The site on this bacterial GyrI-like small molecule binding domain protein posed a mixed chemical problem. Leucines, prolines and aromatic rings lie among charged side chains and exposed backbone, so a binder has to cover nonpolar surface without leaving buried polar groups unpaired.

Target sequence: METIVIKLNPELLENPDLDLRYTVPDRIEELSDKKIMDNGYDYLEGQNNPIGIWMKTESAEQNYQFIIDMLKKEMFLENDLSKSAEIYISKSDCDELENCKKVYPL

Starting nanobody (VHH): EVQLVESGGGLVQPGGSLTLSCAASGFTISRFKSAWYRQAPGKKRELVAGISGWGGTDYADSVKGRFTISRDNAKNSVYLQMNSLRAEDTAVYYCAAVYESRRGGGTRLEYWGQGTLVTVSS

All structures and binding changes described here were predicted by computation, not observed. Residues are numbered sequentially along each chain, not by an antibody scheme.

## W54H

When the binder took on W54H in CDR2, its predicted engagement with the target was greatly impaired. Binder Trp54 had rested against target Pro10, Leu13, Pro16, Asp17, Leu18 and Ile51 and hydrogen-bonded to the Asn49 backbone. The variant could not be placed reliably, probably because histidine is too small and polar for this mostly nonpolar pocket. The starting design was kept.

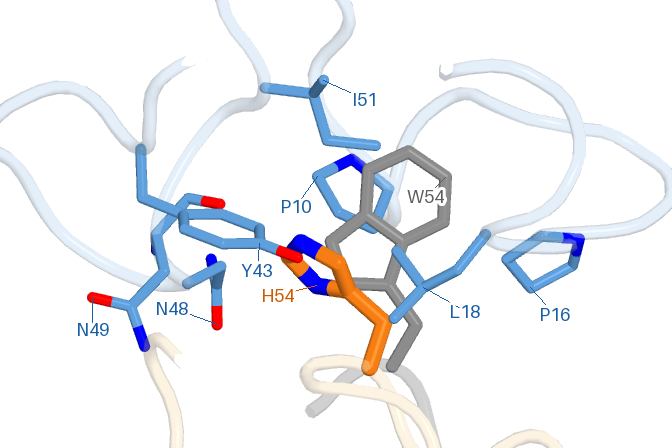
W54H near target Pro10, Pro16, Leu18 and Ile51, with the old side chain gray, the new one orange and target residues blue. Here and below, any dashes link polar atoms that lie close in one sampled model; the text follows the consensus of the predictions, so the two can differ.

## S52T and E100Y

Basically, S52T with E100Y pushed predicted binding downward. In CDR2, Ser52 had grazed target Leu18, while in CDR3 the Glu100 backbone had hydrogen-bonded to target Tyr41. Without a dependable model of the complex, neither mutation could be singled out, and both were dropped.

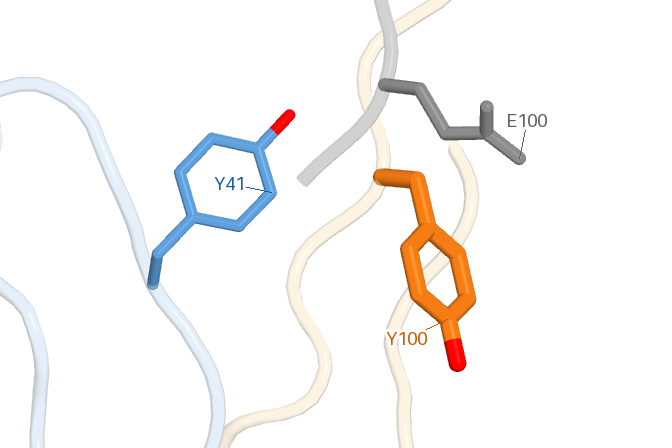
E100Y beside target Tyr41.

## R103W

With R103W in CDR3, the target was expected to be held more weakly. Binder Arg103 had lain along target Gly40, Tyr41 and Trp54, forming a salt bridge with Asp42 and a hydrogen bond to the Asp95 backbone. A rigid indole may have fitted this acidic area poorly, though its position was uncertain. The starting design stayed.

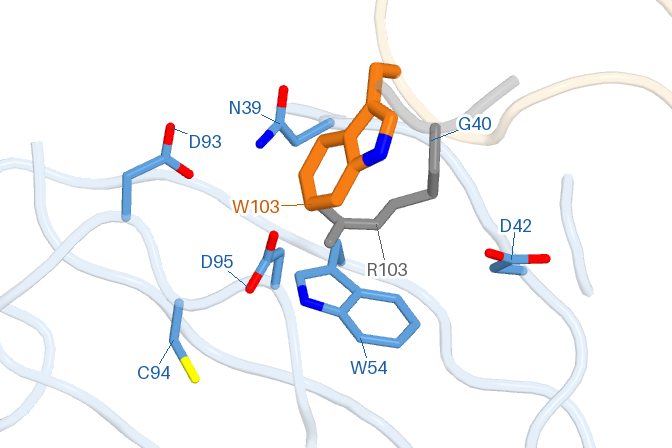
R103W among target Gly40, Asp42, Trp54 and Asp95.

## Y99R and E100Y

All told, the Y99R and E100Y variant was predicted to bind far more weakly and was set aside. Binder Tyr99 had leaned on target Tyr43, next to the bond between the binder's Glu100 backbone and target Tyr41. No trustworthy arrangement emerged to show how these CDR3 mutations shared the loss.

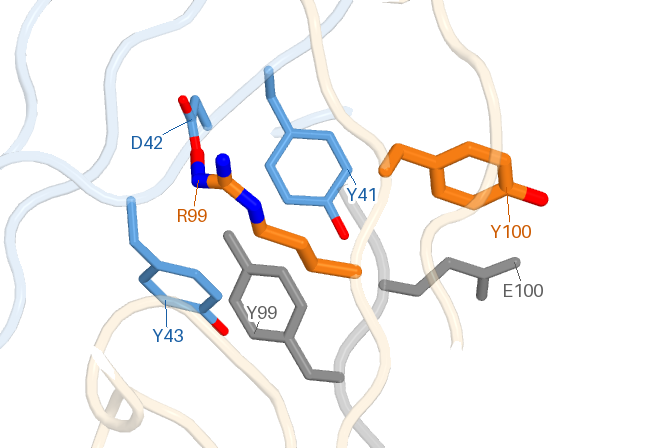
Y99R and E100Y with target Tyr41, Asp42 and Tyr43.

## S52D and R103G

The computed effect of S52D with R103G was favorable, making this the best design so far. Binder Asp52 settled against target Leu18, which serine had only brushed. Binder Gly103 gave up arginine's bonds to target Asp42 and Asp95, and binder Ser101 lost its hydrogen bond to the target Tyr41 backbone.

In the new model, however, binder Arg102 formed salt bridges with target Asp93 and Asp95. Removing one arginine may have let its neighbor take over the acidic patch, although neither mutation was tested alone.

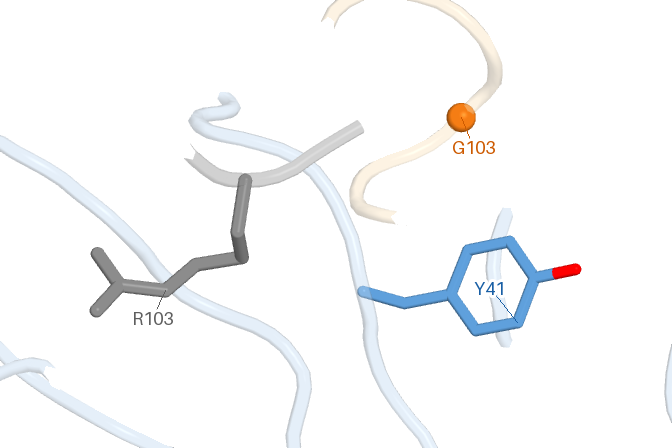
R103G near target Tyr41, with the old binder laid onto the new pose.

## E100F

E100F probably left the binder holding the target less tightly, according to the prediction, and was not kept. Binder Glu100 now only skimmed target Tyr41, and phenylalanine made similarly faint contact with Tyr41 and Asp42. Binder Arg102 even gained contact with target Asp95, so the contacts did not explain the decline.

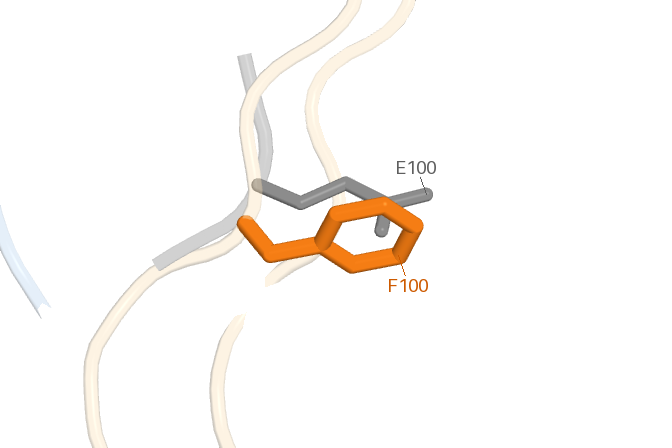
E100F, with no target residue close enough to be drawn.

## S30G and V98P

Once the binder took on S30G and V98P, its modelled engagement was severely impaired. The Ser30 backbone in CDR1 had hydrogen-bonded to target Asn49, whereas Val98 in CDR3 had no lasting target contact. Glycine loosens a backbone and proline removes an amide hydrogen, so either could have disturbed loop shape. The variant had no convincing placement and was dropped.

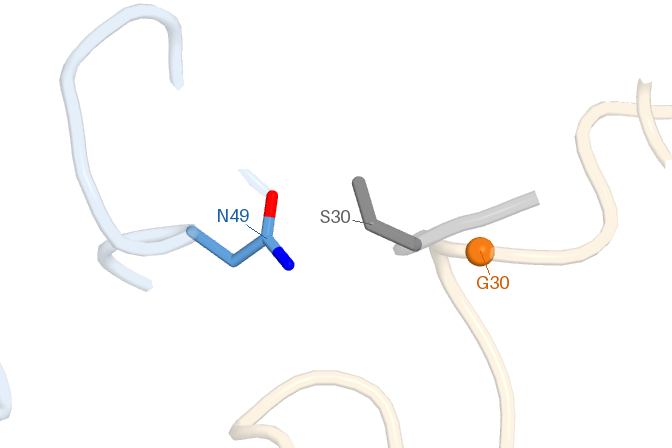
S30G beside target Asn49.

## W54A

In essence, W54A pushed predicted binding sharply downward. A methyl group replaced the binder indole that had spanned the pocket around target Pro10, Leu18 and Ile51. The complex was unresolved, but alanine presumably left that space empty, and its side chain could not bond to target Asn49. Tryptophan stayed.

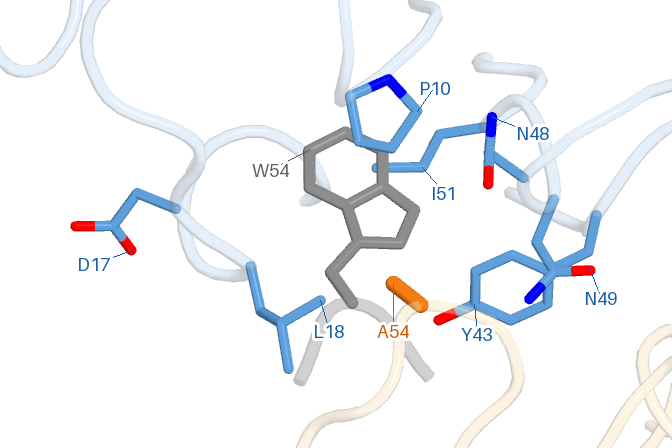
W54A with target Pro10, Leu18, Asn49 and Ile51.

## W54N and R102K

Had W54N and R102K been adopted, the target would have been held far more weakly, by the model's estimate. Besides removing the pocket tryptophan, this variant replaced binder Arg102, which had contacted target Gly40 and Trp54, paired backbones with Tyr41 and bridged to Asp93 and Asp95. No reliable structure resulted. Earlier variants suggested that losing the indole was enough, leaving the cost of lysine unknown.

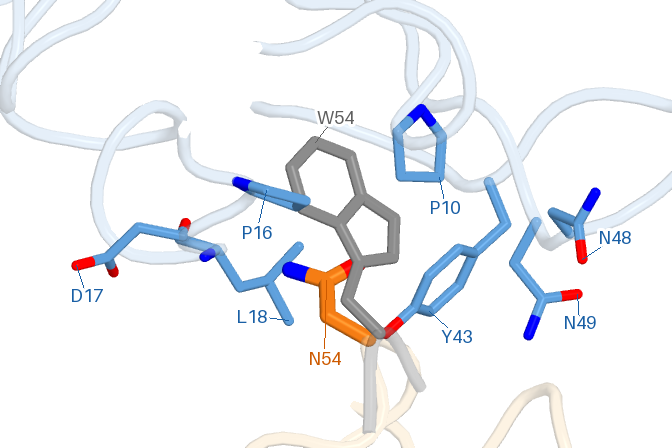
W54N near target Pro10, Pro16, Leu18 and Asn49, with the variant laid onto the earlier design's pose.

## Y99R and S101R

Overall, the Y99R and S101R variant was computed to bind about as well as the best design so far, and was not carried forward. Both binder positions traded hydrogen bonds to target Asp42 for salt bridges. Binder Arg31 gained a salt bridge with target Glu45, and the binder's Gly53 backbone bonded to target Tyr43.

In exchange, the ring contact with target Tyr43 disappeared, as did the bonds from binder Arg31 and Arg102 to the target backbone at Leu44 and Tyr41, respectively. Gains and losses apparently cancelled.

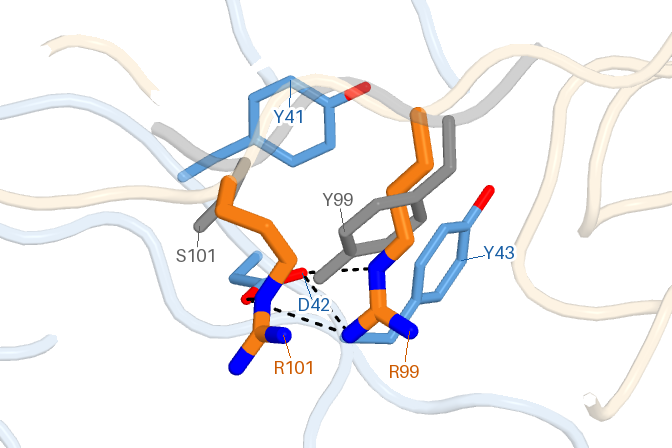
Y99R and S101R with target Tyr41, Asp42 and Tyr43.

## K33E and G53V

For K33E with G53V, the predicted effect on binding was favorable, and both joined the best design so far. In CDR1, Lys33 had lacked a steady partner, whereas Glu33 formed a salt bridge with target Arg21. Binder Val53 lay against target Tyr43 and Asn49, replacing glycine's backbone bond to Asn49. Charge pairing and added nonpolar contact could each have helped, offsetting the lost bond from binder Arg31 to the target Leu44 backbone.

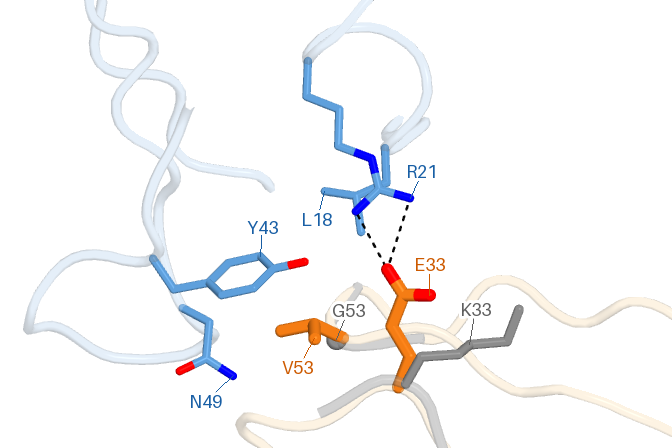
K33E and G53V among target Leu18, Arg21, Tyr43 and Asn49.

## E100P

By prediction, E100P left the binder gripping the target much more tightly, and it was carried forward. Where glutamate had hardly reached target Tyr41, proline nestled against both Tyr41 and Tyr43. Its compact ring suits aromatic faces and may also have steadied CDR3.

Binder Glu33 gained a hydrogen bond to target Tyr41 and contact with Tyr43, and binder Arg31 recovered its bond to target Leu44. Binder Arg102 and Gly103 lost their backbone pairing with target Tyr41, apparently an affordable trade.

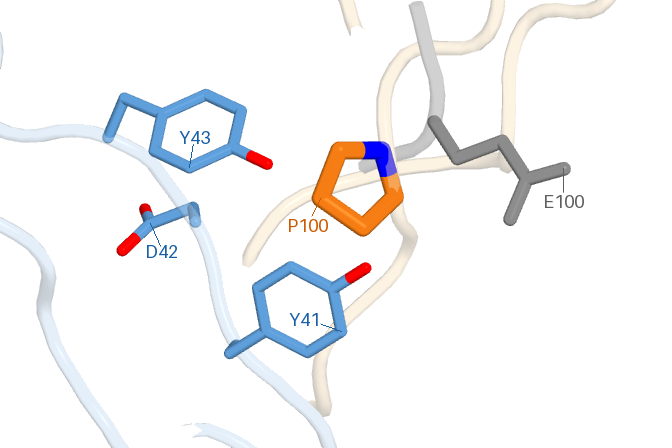
E100P with target Tyr41, Asp42 and Tyr43.

## E33D and G103R

When the binder took on E33D and G103R, its expected engagement was impaired, so neither was kept. Binder Asp33 retained the salt bridge with target Arg21 but lost the hydrogen bond to Tyr41, plausibly through shorter reach. Binder Arg103 merely preserved glycine's backbone bond to target Asn39, while binder Arg102 gained contact with target Cys94. Either mutation could have caused the decline.

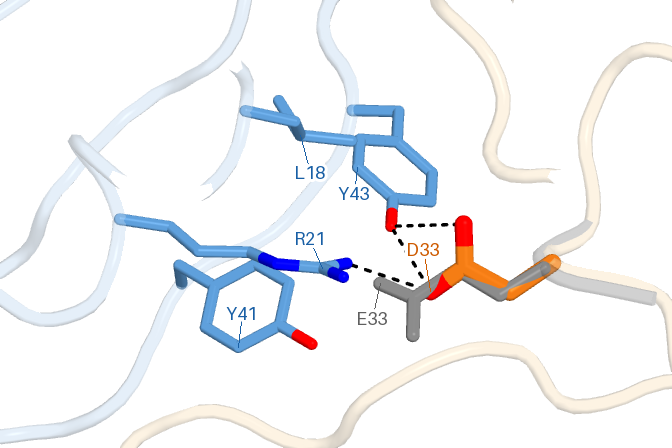
E33D near target Arg21, Tyr41 and Tyr43.

## W54R and R102K

Put simply, W54R with R102K drove computed binding far downward, and the pair was discarded. W54R brought a charge to the position facing the target's leucine and proline pocket. R102K removed the binder arginine that by now lay across target Gly40, Tyr41 and Trp54, bridged to Asp42 and bonded to the Cys94 and Asp95 backbones. Lysine keeps the charge but offers fewer hydrogen bonds. With no credible complex, the two effects remained inseparable.

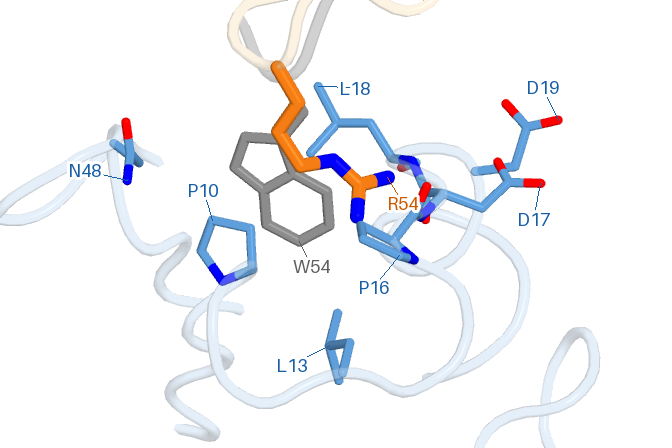
W54R near target Pro10, Leu13, Pro16 and Leu18, with the variant laid onto the earlier design's pose.

## V53I

With V53I, the target was predicted to be held far more weakly, so valine stayed. Isoleucine kept the contacts with target Tyr43 and Asn49 and also reached Leu18. However, binder Arg31 lost its bond to the target Tyr43 backbone, and binder Tyr99 lost contact with target Asp42. The extra carbon may have crowded a snug space and displaced the neighboring loops.

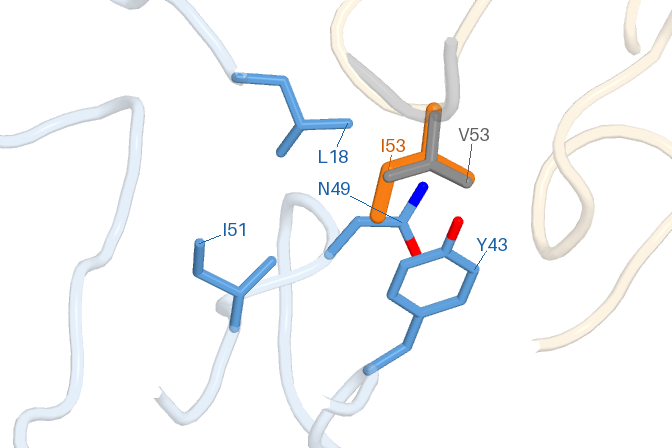
V53I among target Leu18, Tyr43, Asn49 and Ile51.

## W54L

All told, the W54L variant bound far more weakly in the model and was rejected. Its placement was uncertain, but leucine lacks both the broad ring that had reached from target Pro10 to Ile51 and the donor for the Asn49 backbone. Hydrophobicity alone seemed insufficient for this pocket.

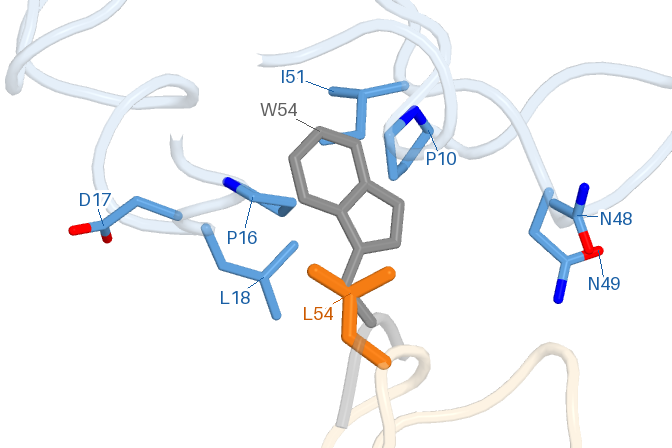
W54L with target Pro10, Pro16, Leu18, Asn49 and Ile51.

## Y99N and S101G

The predicted effect of Y99N with S101G was strongly unfavorable, and neither was retained. Binder Tyr99 had pressed against target Asp42 and Tyr43 and bonded to the Tyr43 backbone, whereas asparagine scarcely reached Tyr43. Binder position 101 made only light contact before and after, and binder Arg102 gained contact with target Asp95. Losing the tyrosine was a plausible cause, though glycine may also have loosened CDR3.

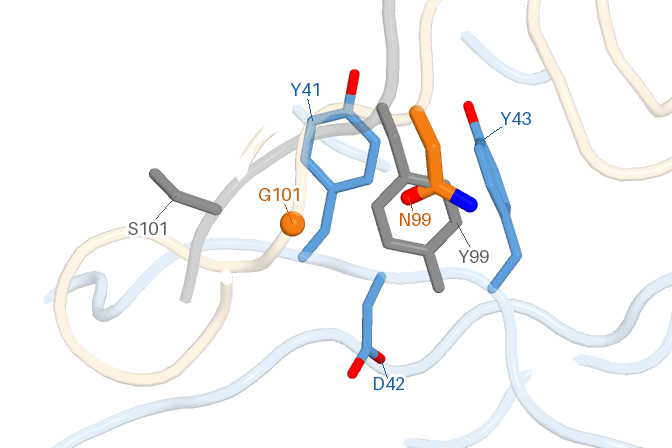
Y99N and S101G beside target Tyr41, Asp42 and Tyr43.

## The resulting design

The best design overall carried K33E, S52D, G53V, E100P and R103G, and was predicted to bind far better than the start.

Final sequence: EVQLVESGGGLVQPGGSLTLSCAASGFTISRFESAWYRQAPGKKRELVAGIDVWGGTDYADSVKGRFTISRDNAKNSVYLQMNSLRAEDTAVYYCAAVYPSRGGGGTRLEYWGQGTLVTVSS

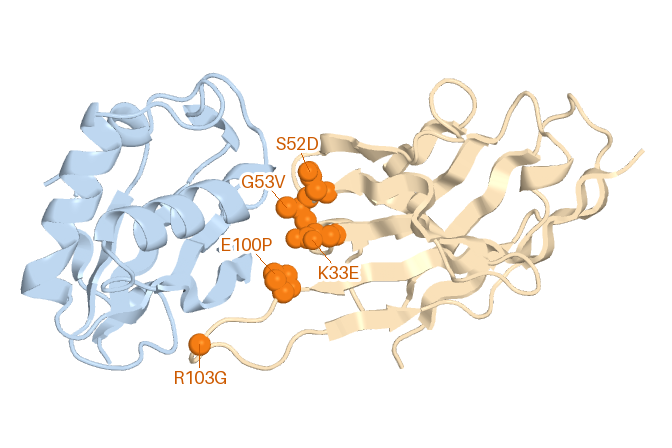
The whole final complex, with the target pale blue, the binder pale orange and side chains that differ from the start as orange spheres.

## What this target wants

The predictions favored tryptophan at binder position 54, filling the target's leucine and proline pocket and bonding to the Asn49 backbone. Around target Tyr41 and Tyr43, they favored a close fit from binder Pro100, Val53 and Tyr99, with proline the only gain traced to a single mutation. The preferred charges had specific partners: binder Glu33 with target Arg21, and binder Arg102 with target Asp42. Binder Ser30 and Arg31 added hydrogen bonds, binder Asp52 met target Leu18, and binder Gly103 supplied a backbone bond without bulk.

The predictions argued against replacing binder Trp54, enlarging Val53 to isoleucine, or putting aromatic rings at binder positions 100 and 103. On the less direct evidence of paired mutations, they also discouraged shortening binder residues 33 or 99, or combining Gly30 with Pro98. Extra arginines facing target Asp42 brought no net predicted gain, suggesting that fit mattered at least as much as added charge.